# A minibinder interface on a Littorina saxatilis C-type lectin domain

The target was a C-type lectin domain-containing protein from Littorina saxatilis: MRALVKLVCVLPLMFITAPKGQLSSGSDVTKCPPHLNRGGNLIAFHNTCYDVVTYDPLTWEDARVRCQTNGGRLVEIAGITTLSFLTGYLSTLDNVGTGVWIGLDDKDQEGLWRWDSGPPLKSSHWGPEQPGGFTGWLDDCALMKLDGFWYDYQCDVFYQHFSYICQYDMLK

The starting design was an 84-residue minibinder: MPKKRPNFSPQSQANIKELKRLLRQANRLVFAGRAEDKERLREIAASIERLAEADPVVKELLRADKAEFPGVPTFREVADTLGQ

Here is the predicted structure of the unmutated complex.
């Protein structure tokens, strides 16, 4: 009787799929807005949905408008845990290209970077010698490369089309 | 540490704002790709060139951008093939 109870407890645990602890917040997109494509790169982390768009590279300006039209905004990376989650996911893809636009710009005042939602930048992950010195006067928008570091690029030029990440609030 | 940006004169800052405005307009016409925009794109290209001739800061910004993205056609070259 005790051996059967142990085997029964072990057998249900042995047949349960992957542990939920690492994946429950990162893979549960059921609360994401229903119009978003579940067949692509839609992922979830800490009550936020992220759509990693690699199939339709855009300028920063067009990517920002696309995210807004879909009911979201370009991704805001407020801290190391969100940064690590997104860069970890990007590392599993082979079609990102140069990097992904993030919702960070200094268009209103040169050198004062702000998230698209309004707050000024508090913690950053700029790459070496970034943001640029002299050319930073033109490069007002931030691209996150696959190493997780940020680089400034021009916001609206025809030869700077990159992947991007939109974020969306989860449905209640 | 991020590189410190040069502190340009108020005149050069105004010229950079105008440069950005012109670049945005030109890039939107290139993206649209319409043949009827050829002369408009040529006019904007001429305005950018005049601004660069008037302000060495603008000229150097355009040179540095082109050095980073070699092989990108100029707006004049794009205008010649617009709508083809």
């Amino acid at each position: 009787m005790r051996a059967l109870v142990k085997l029964v407890c072990v057998l249900p645990l042995m047949f349960i799929t992957a542990p939920k602890g690492q994946l429950s917040s990162g893979s549960d997109v059921t609360k994401c807005p229903p119009h978003l494509n579940r067949g692509g790169n839609l992922i979830a982390f800490h009550n936020t949905c992220y759509d990693v768009v690699t199939y339709d590279p855009l300028t920063w300006e067009d990517a920002r408008v696309r995210c807004q039209t879909n009911g979201g905004r370009l991704v805001e990376i407020a801290g190391i845990t969100t940064l690590s989650f997104l860069t970890g996911y990007l590392s599993t893809l082979d079609n990102v290209g140069t990097g992904v636009w993030i919702g960070l710009d200094d268009k209103d005042q040169e050198g004062l970077w702000r998230w698209d939602s309004g707050p000024p930048l508090k913690s950053s992950h700029w790459g070496p010698e970034q943001p640029g010195g002299f050319t930073g006067w033109l490069d007002d928008c931030a691209l996150m490369k696959l190493d997780g570091f940020w680089y400034d690029y021009q916001c609206d030029v025809f030869y700077q089309h990159f992947s991007y990440i939109c974020q969306y609030d989860m449905l209640k | 540490m991020p590189k410190k940006r040069p502190n340009f004169s108020p005149q050069s800052q105004a010229n950079i704002k105008e440069l950005k405005r012109l670049l945005r307009q030109a890039n939107r016409l290139v993206f649209a790709g319409r043949a009827e925009d050829k002369e408009r794109l040529r006019e904007i290209a001429a305005s950018i060139e005049r601004l660069a001739e008037a302000d060495p800061v603008v000229k150097e910004l355009l040179r540095a951008d082109k050095a980073e993205f070699p092989g990108v056609p100029t707006f004049r070259e794009v205008a010649d093939t617009l709508g083809q």

The site on the target combined exposed hydrophobic side chains with acidic ones. A short helix presented Phe134, Trp137 and Leu138, with Asp106, Glu110, Asp139 and Asp140 nearby. A loop presented Val157, Phe158 and Tyr159, next to Gln154 and Asp156. The binder covered these surfaces with its N-terminal loop, helices 1 and 3, and the segment leading into helix 4.

All structures and binding outcomes described here were predictions from modeled complexes, and none was measured. Each step applied one or more changes to the best design so far, called the parent.

## The acidic residues around target Trp137

The first step was F8M/K20F/E68I. Predicted engagement of the target waned sharply. In the parent, binder Phe8 lay against target Phe134 and Trp137, and binder Glu68 sat near target Asp139. Binder Lys20, on helix 1, formed salt bridges with target Glu110 and Asp140 and a hydrogen bond to the Trp137 backbone. Phenylalanine could supply neither charge nor hydrogen bond, making K20F a plausible cause, but the variant could not be placed reliably and the changes were not separated.

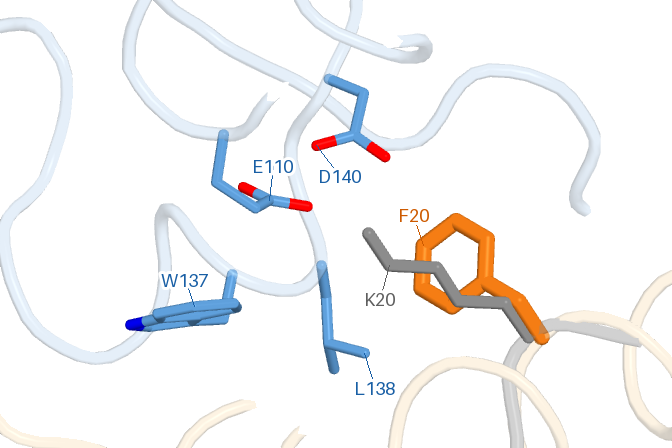
K20F overlaid on the parent pose near target Glu110, Trp137 and Asp140, with the old side chain gray, the new one orange and target residues blue. Only one of the repeated predictions is pictured each time, with dashes for its possible hydrogen bonds; only those that persist from model to model count as bonds in the text.

With R5N/V30R, the complex was predicted to form far less readily. Binder Arg5 had reached from the N-terminal loop to target Asp106, Glu110 and Asp152, while binder Val30 on helix 1 had rested against target Phe158. The step removed a charge from an acidic site and added one at a hydrophobic contact. Either could have hurt, and no dependable model of the complex emerged.

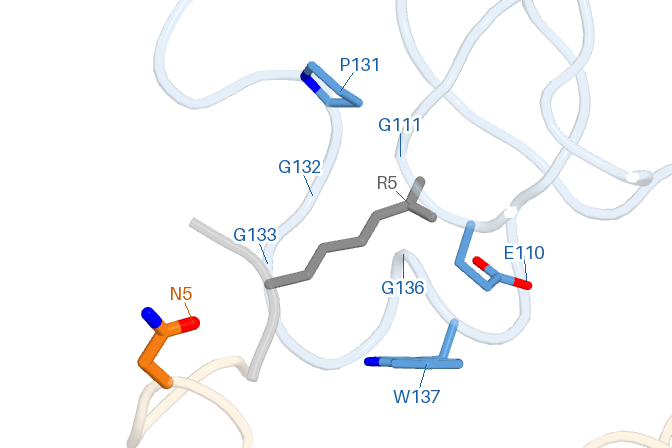
R5N overlaid on the parent pose near target Glu110, Gly133, Gly136 and Trp137.

In the presence of R5K, modeled binding appeared essentially unaffected. Lysine kept the salt bridges to target Asp106 and Glu110 and the hydrogen bond to the Gly136 backbone, losing Asp152 but touching Trp137. Another long, positive side chain evidently served about as well. The parent kept its arginine.

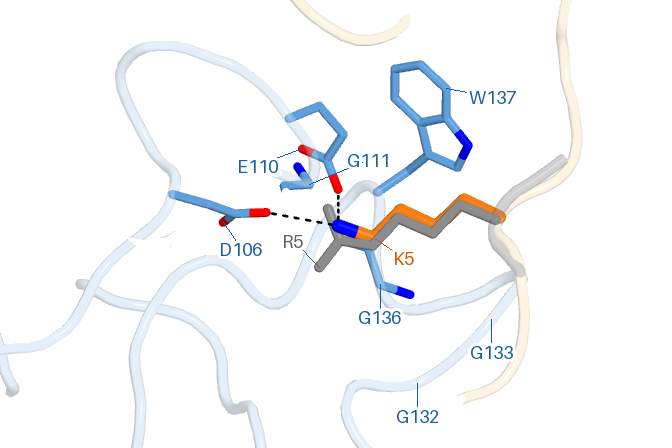
R5K beside target Asp106, Glu110, Gly136 and Trp137.

Predicted engagement by the E68R variant intensified. Glu68, on binder helix 3, had held a negative charge close to target Asp139. Arginine formed a salt bridge with that aspartate and also lay against target Thr135. Turning a repulsion into an attraction probably explained the gain, even though binder Asp65 now sat near the same aspartate. E68R was carried forward.

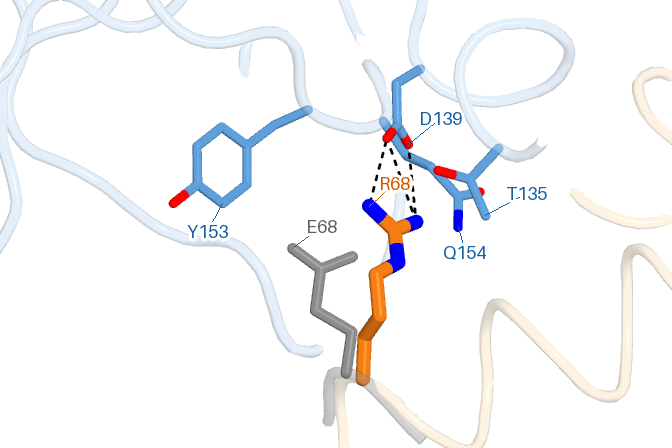
E68R beside target Thr135, Asp139, Tyr153 and Gln154.

## The binder's N-terminal loop and polar contacts

When the new parent underwent R5E/L19A/D65L, its complex was expected to form much less readily. Glutamate put a negative charge where binder Arg5 had faced target carboxylates. Leucine could not make the hydrogen bonds that joined binder Asp65, on helix 3, to target Gln154 and Tyr159. Binder Leu19 had only grazed target Leu138, though shortening it might have disturbed the binder's own packing. With no trustworthy pose for the variant, these explanations remained inferences.

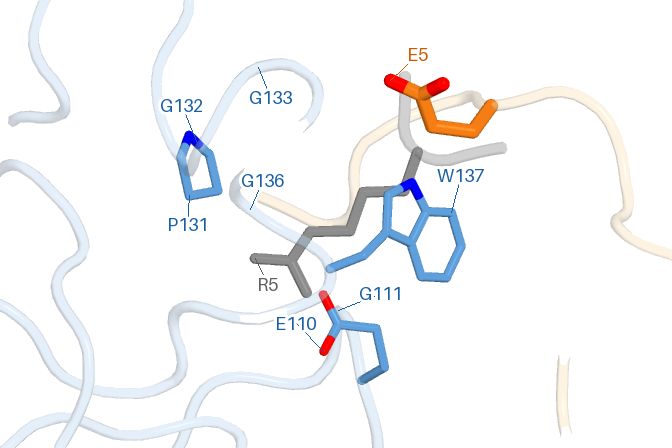
R5E near target Glu110, Gly133, Gly136 and Trp137.

With P2I, computed binding appeared about the same. Binder Pro2 had touched target Pro131, whereas isoleucine merely brushed target Gln109 and Gly111. The proline contact at the tip of the chain therefore seemed to contribute little. The change was not kept.

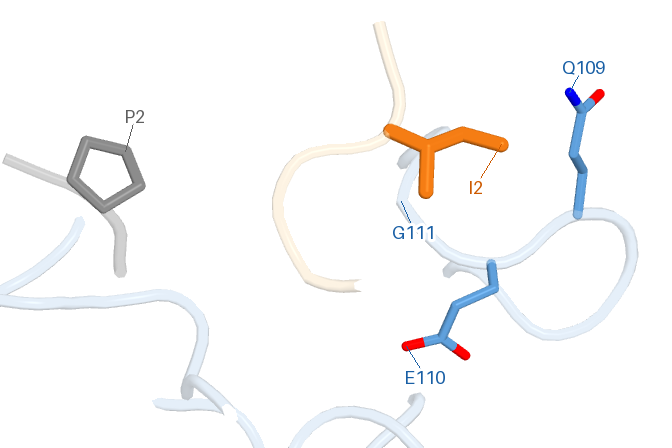
P2I near target Gln109, Glu110 and Gly111, with the parent overlaid on the new pose.

Engagement by the P2D/K20Y/F31Y variant fell steeply in the prediction, and its position on the target was uncertain. Binder Phe31, on helix 1, had nestled against target Thr59, Phe158 and His161, where tyrosine would have to accommodate a hydroxyl. Aspartate at binder position 2 added negative charge near an acidic surface. As in the first step, an aromatic ring replaced binder Lys20, suggesting that the loss of its salt bridges contributed.

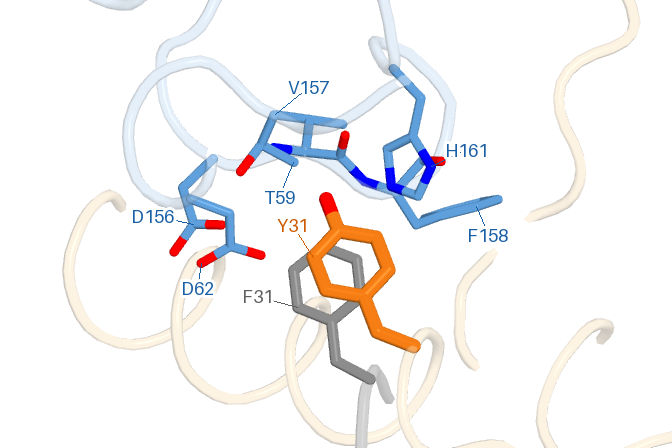
F31Y near target Thr59, Asp62, Phe158 and His161.

After R5D/D65A, the complex was predicted to form less readily. Binder Asp5 touched target Phe134 and made none of arginine's salt bridges, while neighboring Pro6 lost its contact with target Phe134 and its backbone hydrogen bond to Trp137. Binder Ala65 gave up the hydrogen bonds to target Gln154 and Tyr159. Both changes could have mattered. The decline was milder than in the steps containing R5N or R5E, so losing the positive charge probably did not explain those results by itself.

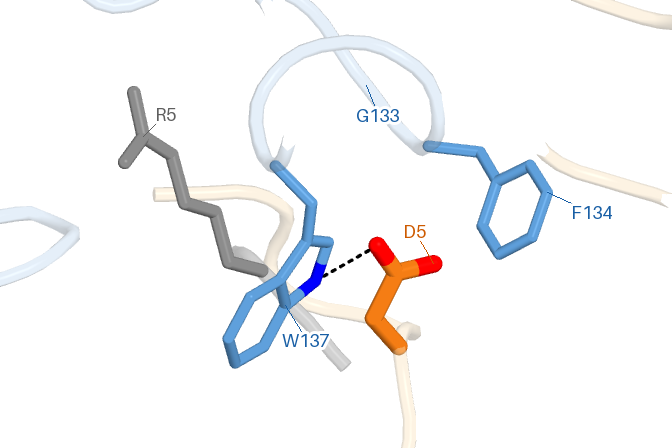
R5D near target Gly133, Phe134 and Trp137, with the parent overlaid on the new pose.

In the presence of K20V/R28H, predicted binding appeared greatly diminished, and no reliable complex was obtained. Both changes took positive charge from binder helix 1, where Lys20 had paired with target Glu110 and Asp140, and Arg28 with target Asp62 and Asp156. Neither valine nor a mostly neutral histidine was likely to replace those interactions. Every variant lacking binder Lys20 had fared very poorly, although each carried other changes too.

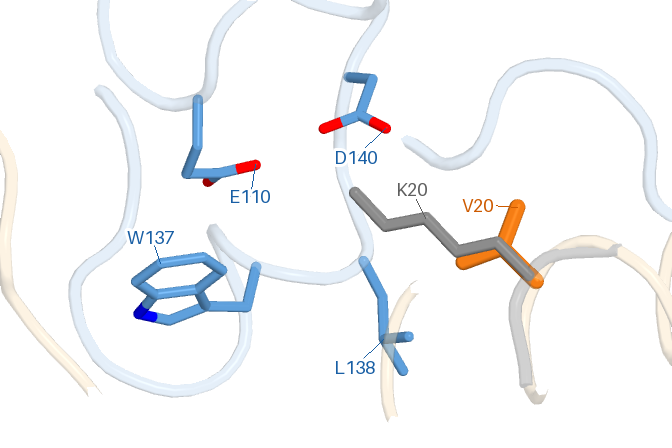
K20V overlaid on the parent pose near target Glu110, Trp137, Leu138 and Asp140.

## The surfaces around target Phe158 and Phe134

Modeled engagement by the F75I variant waned. Phe75, on binder helix 4, had packed against target Phe158, but isoleucine found no lasting contact with the target. Binder Asn27 also lost its hydrogen bond to the backbone of that target residue. The shorter, branched side chain apparently lacked the reach of the ring.

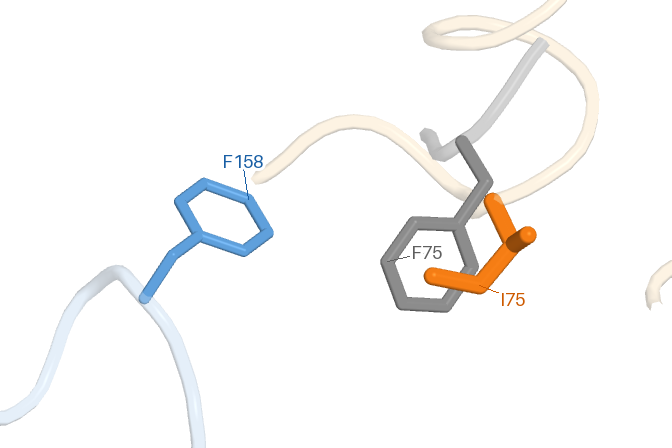
F75I beside target Phe158.

With E60D, the complex was expected to form about as readily as before. Glutamate and aspartate at this position on binder helix 3 both touched target Phe134, so shortening the side chain while keeping its charge seemed to matter little. The parent retained Glu60.

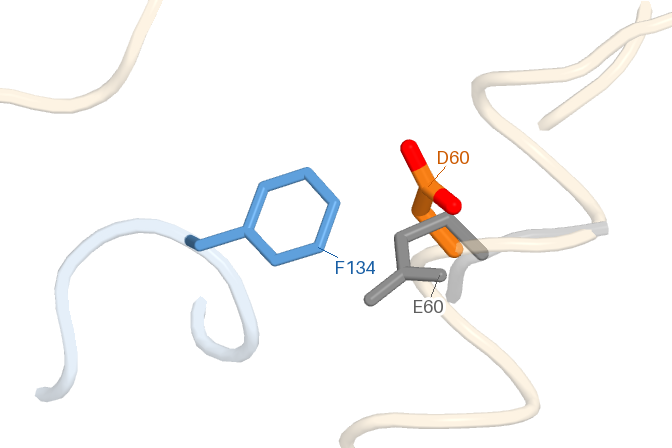
E60D beside target Phe134.

In the presence of L23K/N27S, predicted binding appeared greatly enhanced. Leu23, on binder helix 1, had scarcely reached target Leu138 and Gln154, whereas lysine made hydrogen bonds to target Gln154 and Tyr159. One turn along the helix, binder Ser27 gave up asparagine's contacts with target Asp156, kept the hydrogen bond to the Phe158 backbone, and fitted against Val157 and Phe158.

Nearby, binder Arg24 gained packing against target Asp156, and binder Asp65 was no longer close to target Asp139. A long hydrogen bond donor and a smaller neighbor may have let the helix settle more snugly, but neither change was tested alone. Both were carried forward alongside E68R.

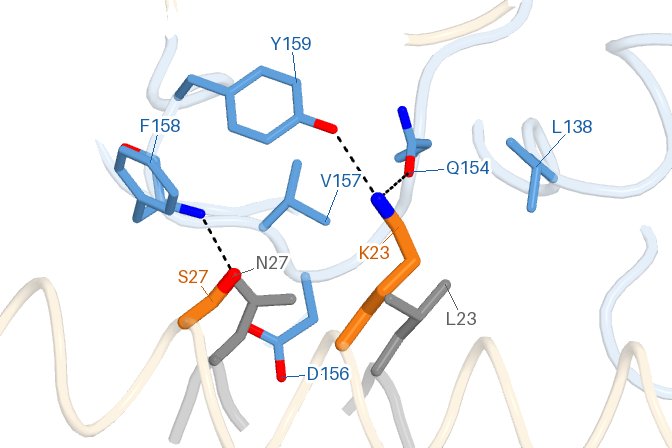
L23K/N27S beside target Gln154, Asp156, Val157, Phe158 and Tyr159.

Predicted engagement by the V72M variant weakened. Binder Val72, in the loop before helix 4, had touched both Phe158 and Tyr159 of the target, while methionine touched only Tyr159. Compact, branched valine probably fitted against the adjacent rings better than a longer, flexible chain.

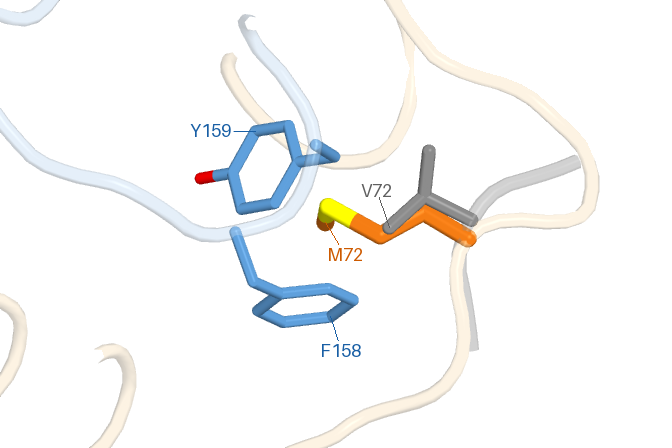
V72M beside target Phe158 and Tyr159.

After F8L, the complex was predicted to form about as readily as the parent's. Leucine in the binder's N-terminal loop kept the contact with target Trp137 but lost that with Phe134. This target ring also lost binder Ala64 as a partner and gained binder Val57, suggesting that the local packing could adjust to a smaller hydrophobic residue. The parent kept Phe8.

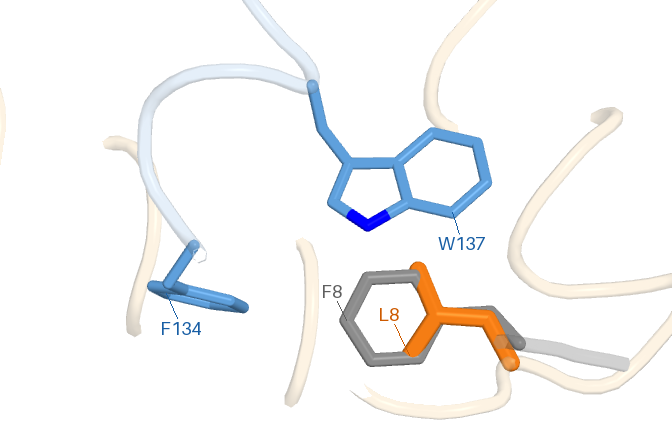
F8L beside target Phe134 and Trp137.

## The binder's loops and the neighborhood of target Tyr159

With R5K/F69Y/F75Y, computed binding appeared enhanced. Binder Tyr69, in the loop after helix 3, preserved the packing against target Tyr159 and added a hydrogen bond to Gln160. Binder Tyr75 maintained the contact with target Phe158 that isoleucine had lost, and binder Lys5 again paired with target Asp106 and Glu110. Because R5K alone had been neutral in an earlier parent, the new hydrogen bond was a plausible source of the gain, though it was not isolated. All three changes were carried forward.

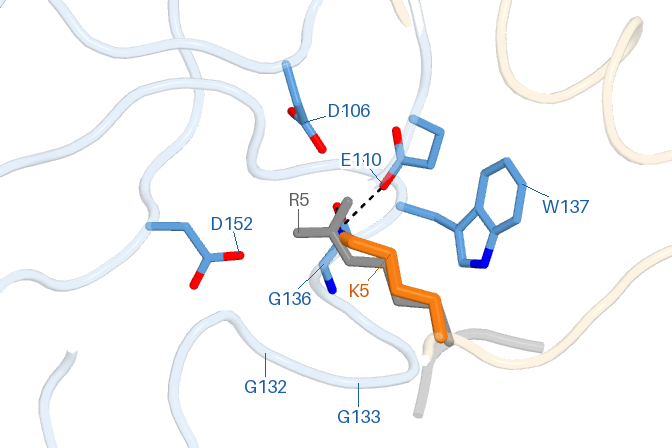
R5K beside target Asp106, Glu110, Trp137 and Asp152.

Modeled engagement by the P73F variant declined. Binder Pro73 had rested against target Phe158, yet the larger phenylalanine hardly touched it. Proline restricts the backbone, so it may have shaped this binder loop for contact in a way that extra hydrophobic bulk could not.

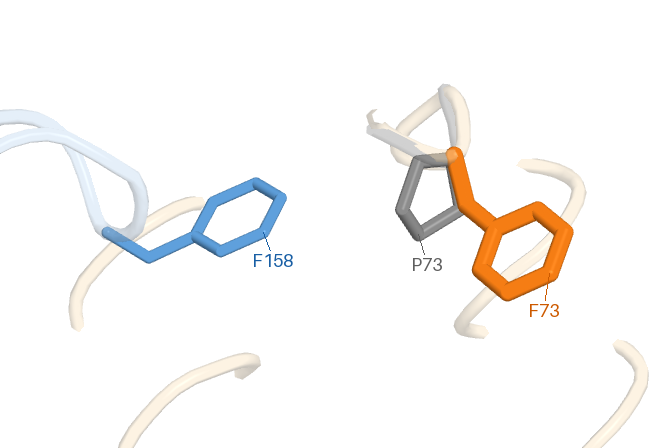
P73F beside target Phe158.

When the binder underwent E60I/P73V, its complex was predicted to form far less readily. Binder Ile60 still touched target Phe134. Binder Val73, however, left target Phe158 and only grazed target Ala3, and binder Val72 lost its Phe158 contact too. This fitted a role for proline in positioning the loop, although E60I might have added to the decline.

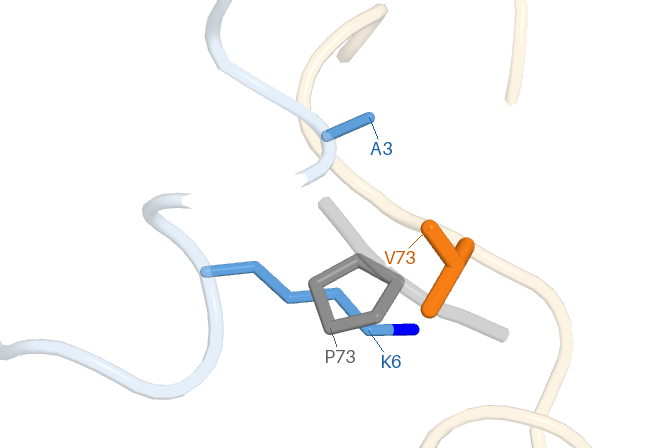
P73V near target Ala3 and Lys6, with the parent overlaid on the new pose.

## The whole interface

The best design carried R5K/L23K/N27S/E68R/F69Y/F75Y. Its predicted binding was far better than that of the starting design, and its interface was modeled with confidence.

Its sequence was: MPKKKPNFSPQSQANIKELKRLKRQASRLVFAGRAEDKERLREIAASIERLAEADPVVKELLRADKARYPGVPTYREVADTLGQ

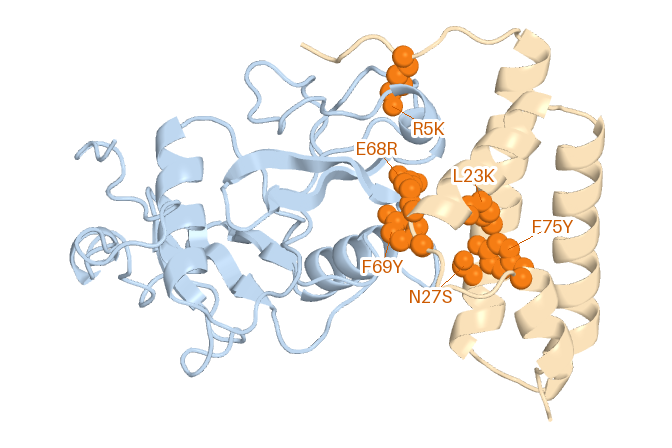
The final complex, with the target pale blue, the binder pale orange and side chains that differ from the start shown as orange spheres.

The predictions favored a binder that met this target's acidic residues with long, positive side chains: lysine or arginine at binder position 5, arginine at 68 and, on the evidence of combined changes only, Lys20 and Arg28. They also favored hydrogen bonding to the target segment from Gln154 to Gln160, supplied by binder Lys23 and Ser27 as a pair, along with Asp65 and Tyr69.

Around target Phe158, the models preferred particular shapes: valine at binder position 72, proline at 73 and an aromatic ring at 75. Target Phe134 and Trp137 remained covered by nonpolar binder residues, including Pro6, Leu61 and either phenylalanine or leucine at 8. Binder position 2 tolerated isoleucine, and position 60 tolerated aspartate. The predictions argued against placing acidic side chains opposite the target's carboxylates, trading salt bridges or hydrogen bonds for hydrophobic bulk, and making changes that drew the binder away from target Phe158.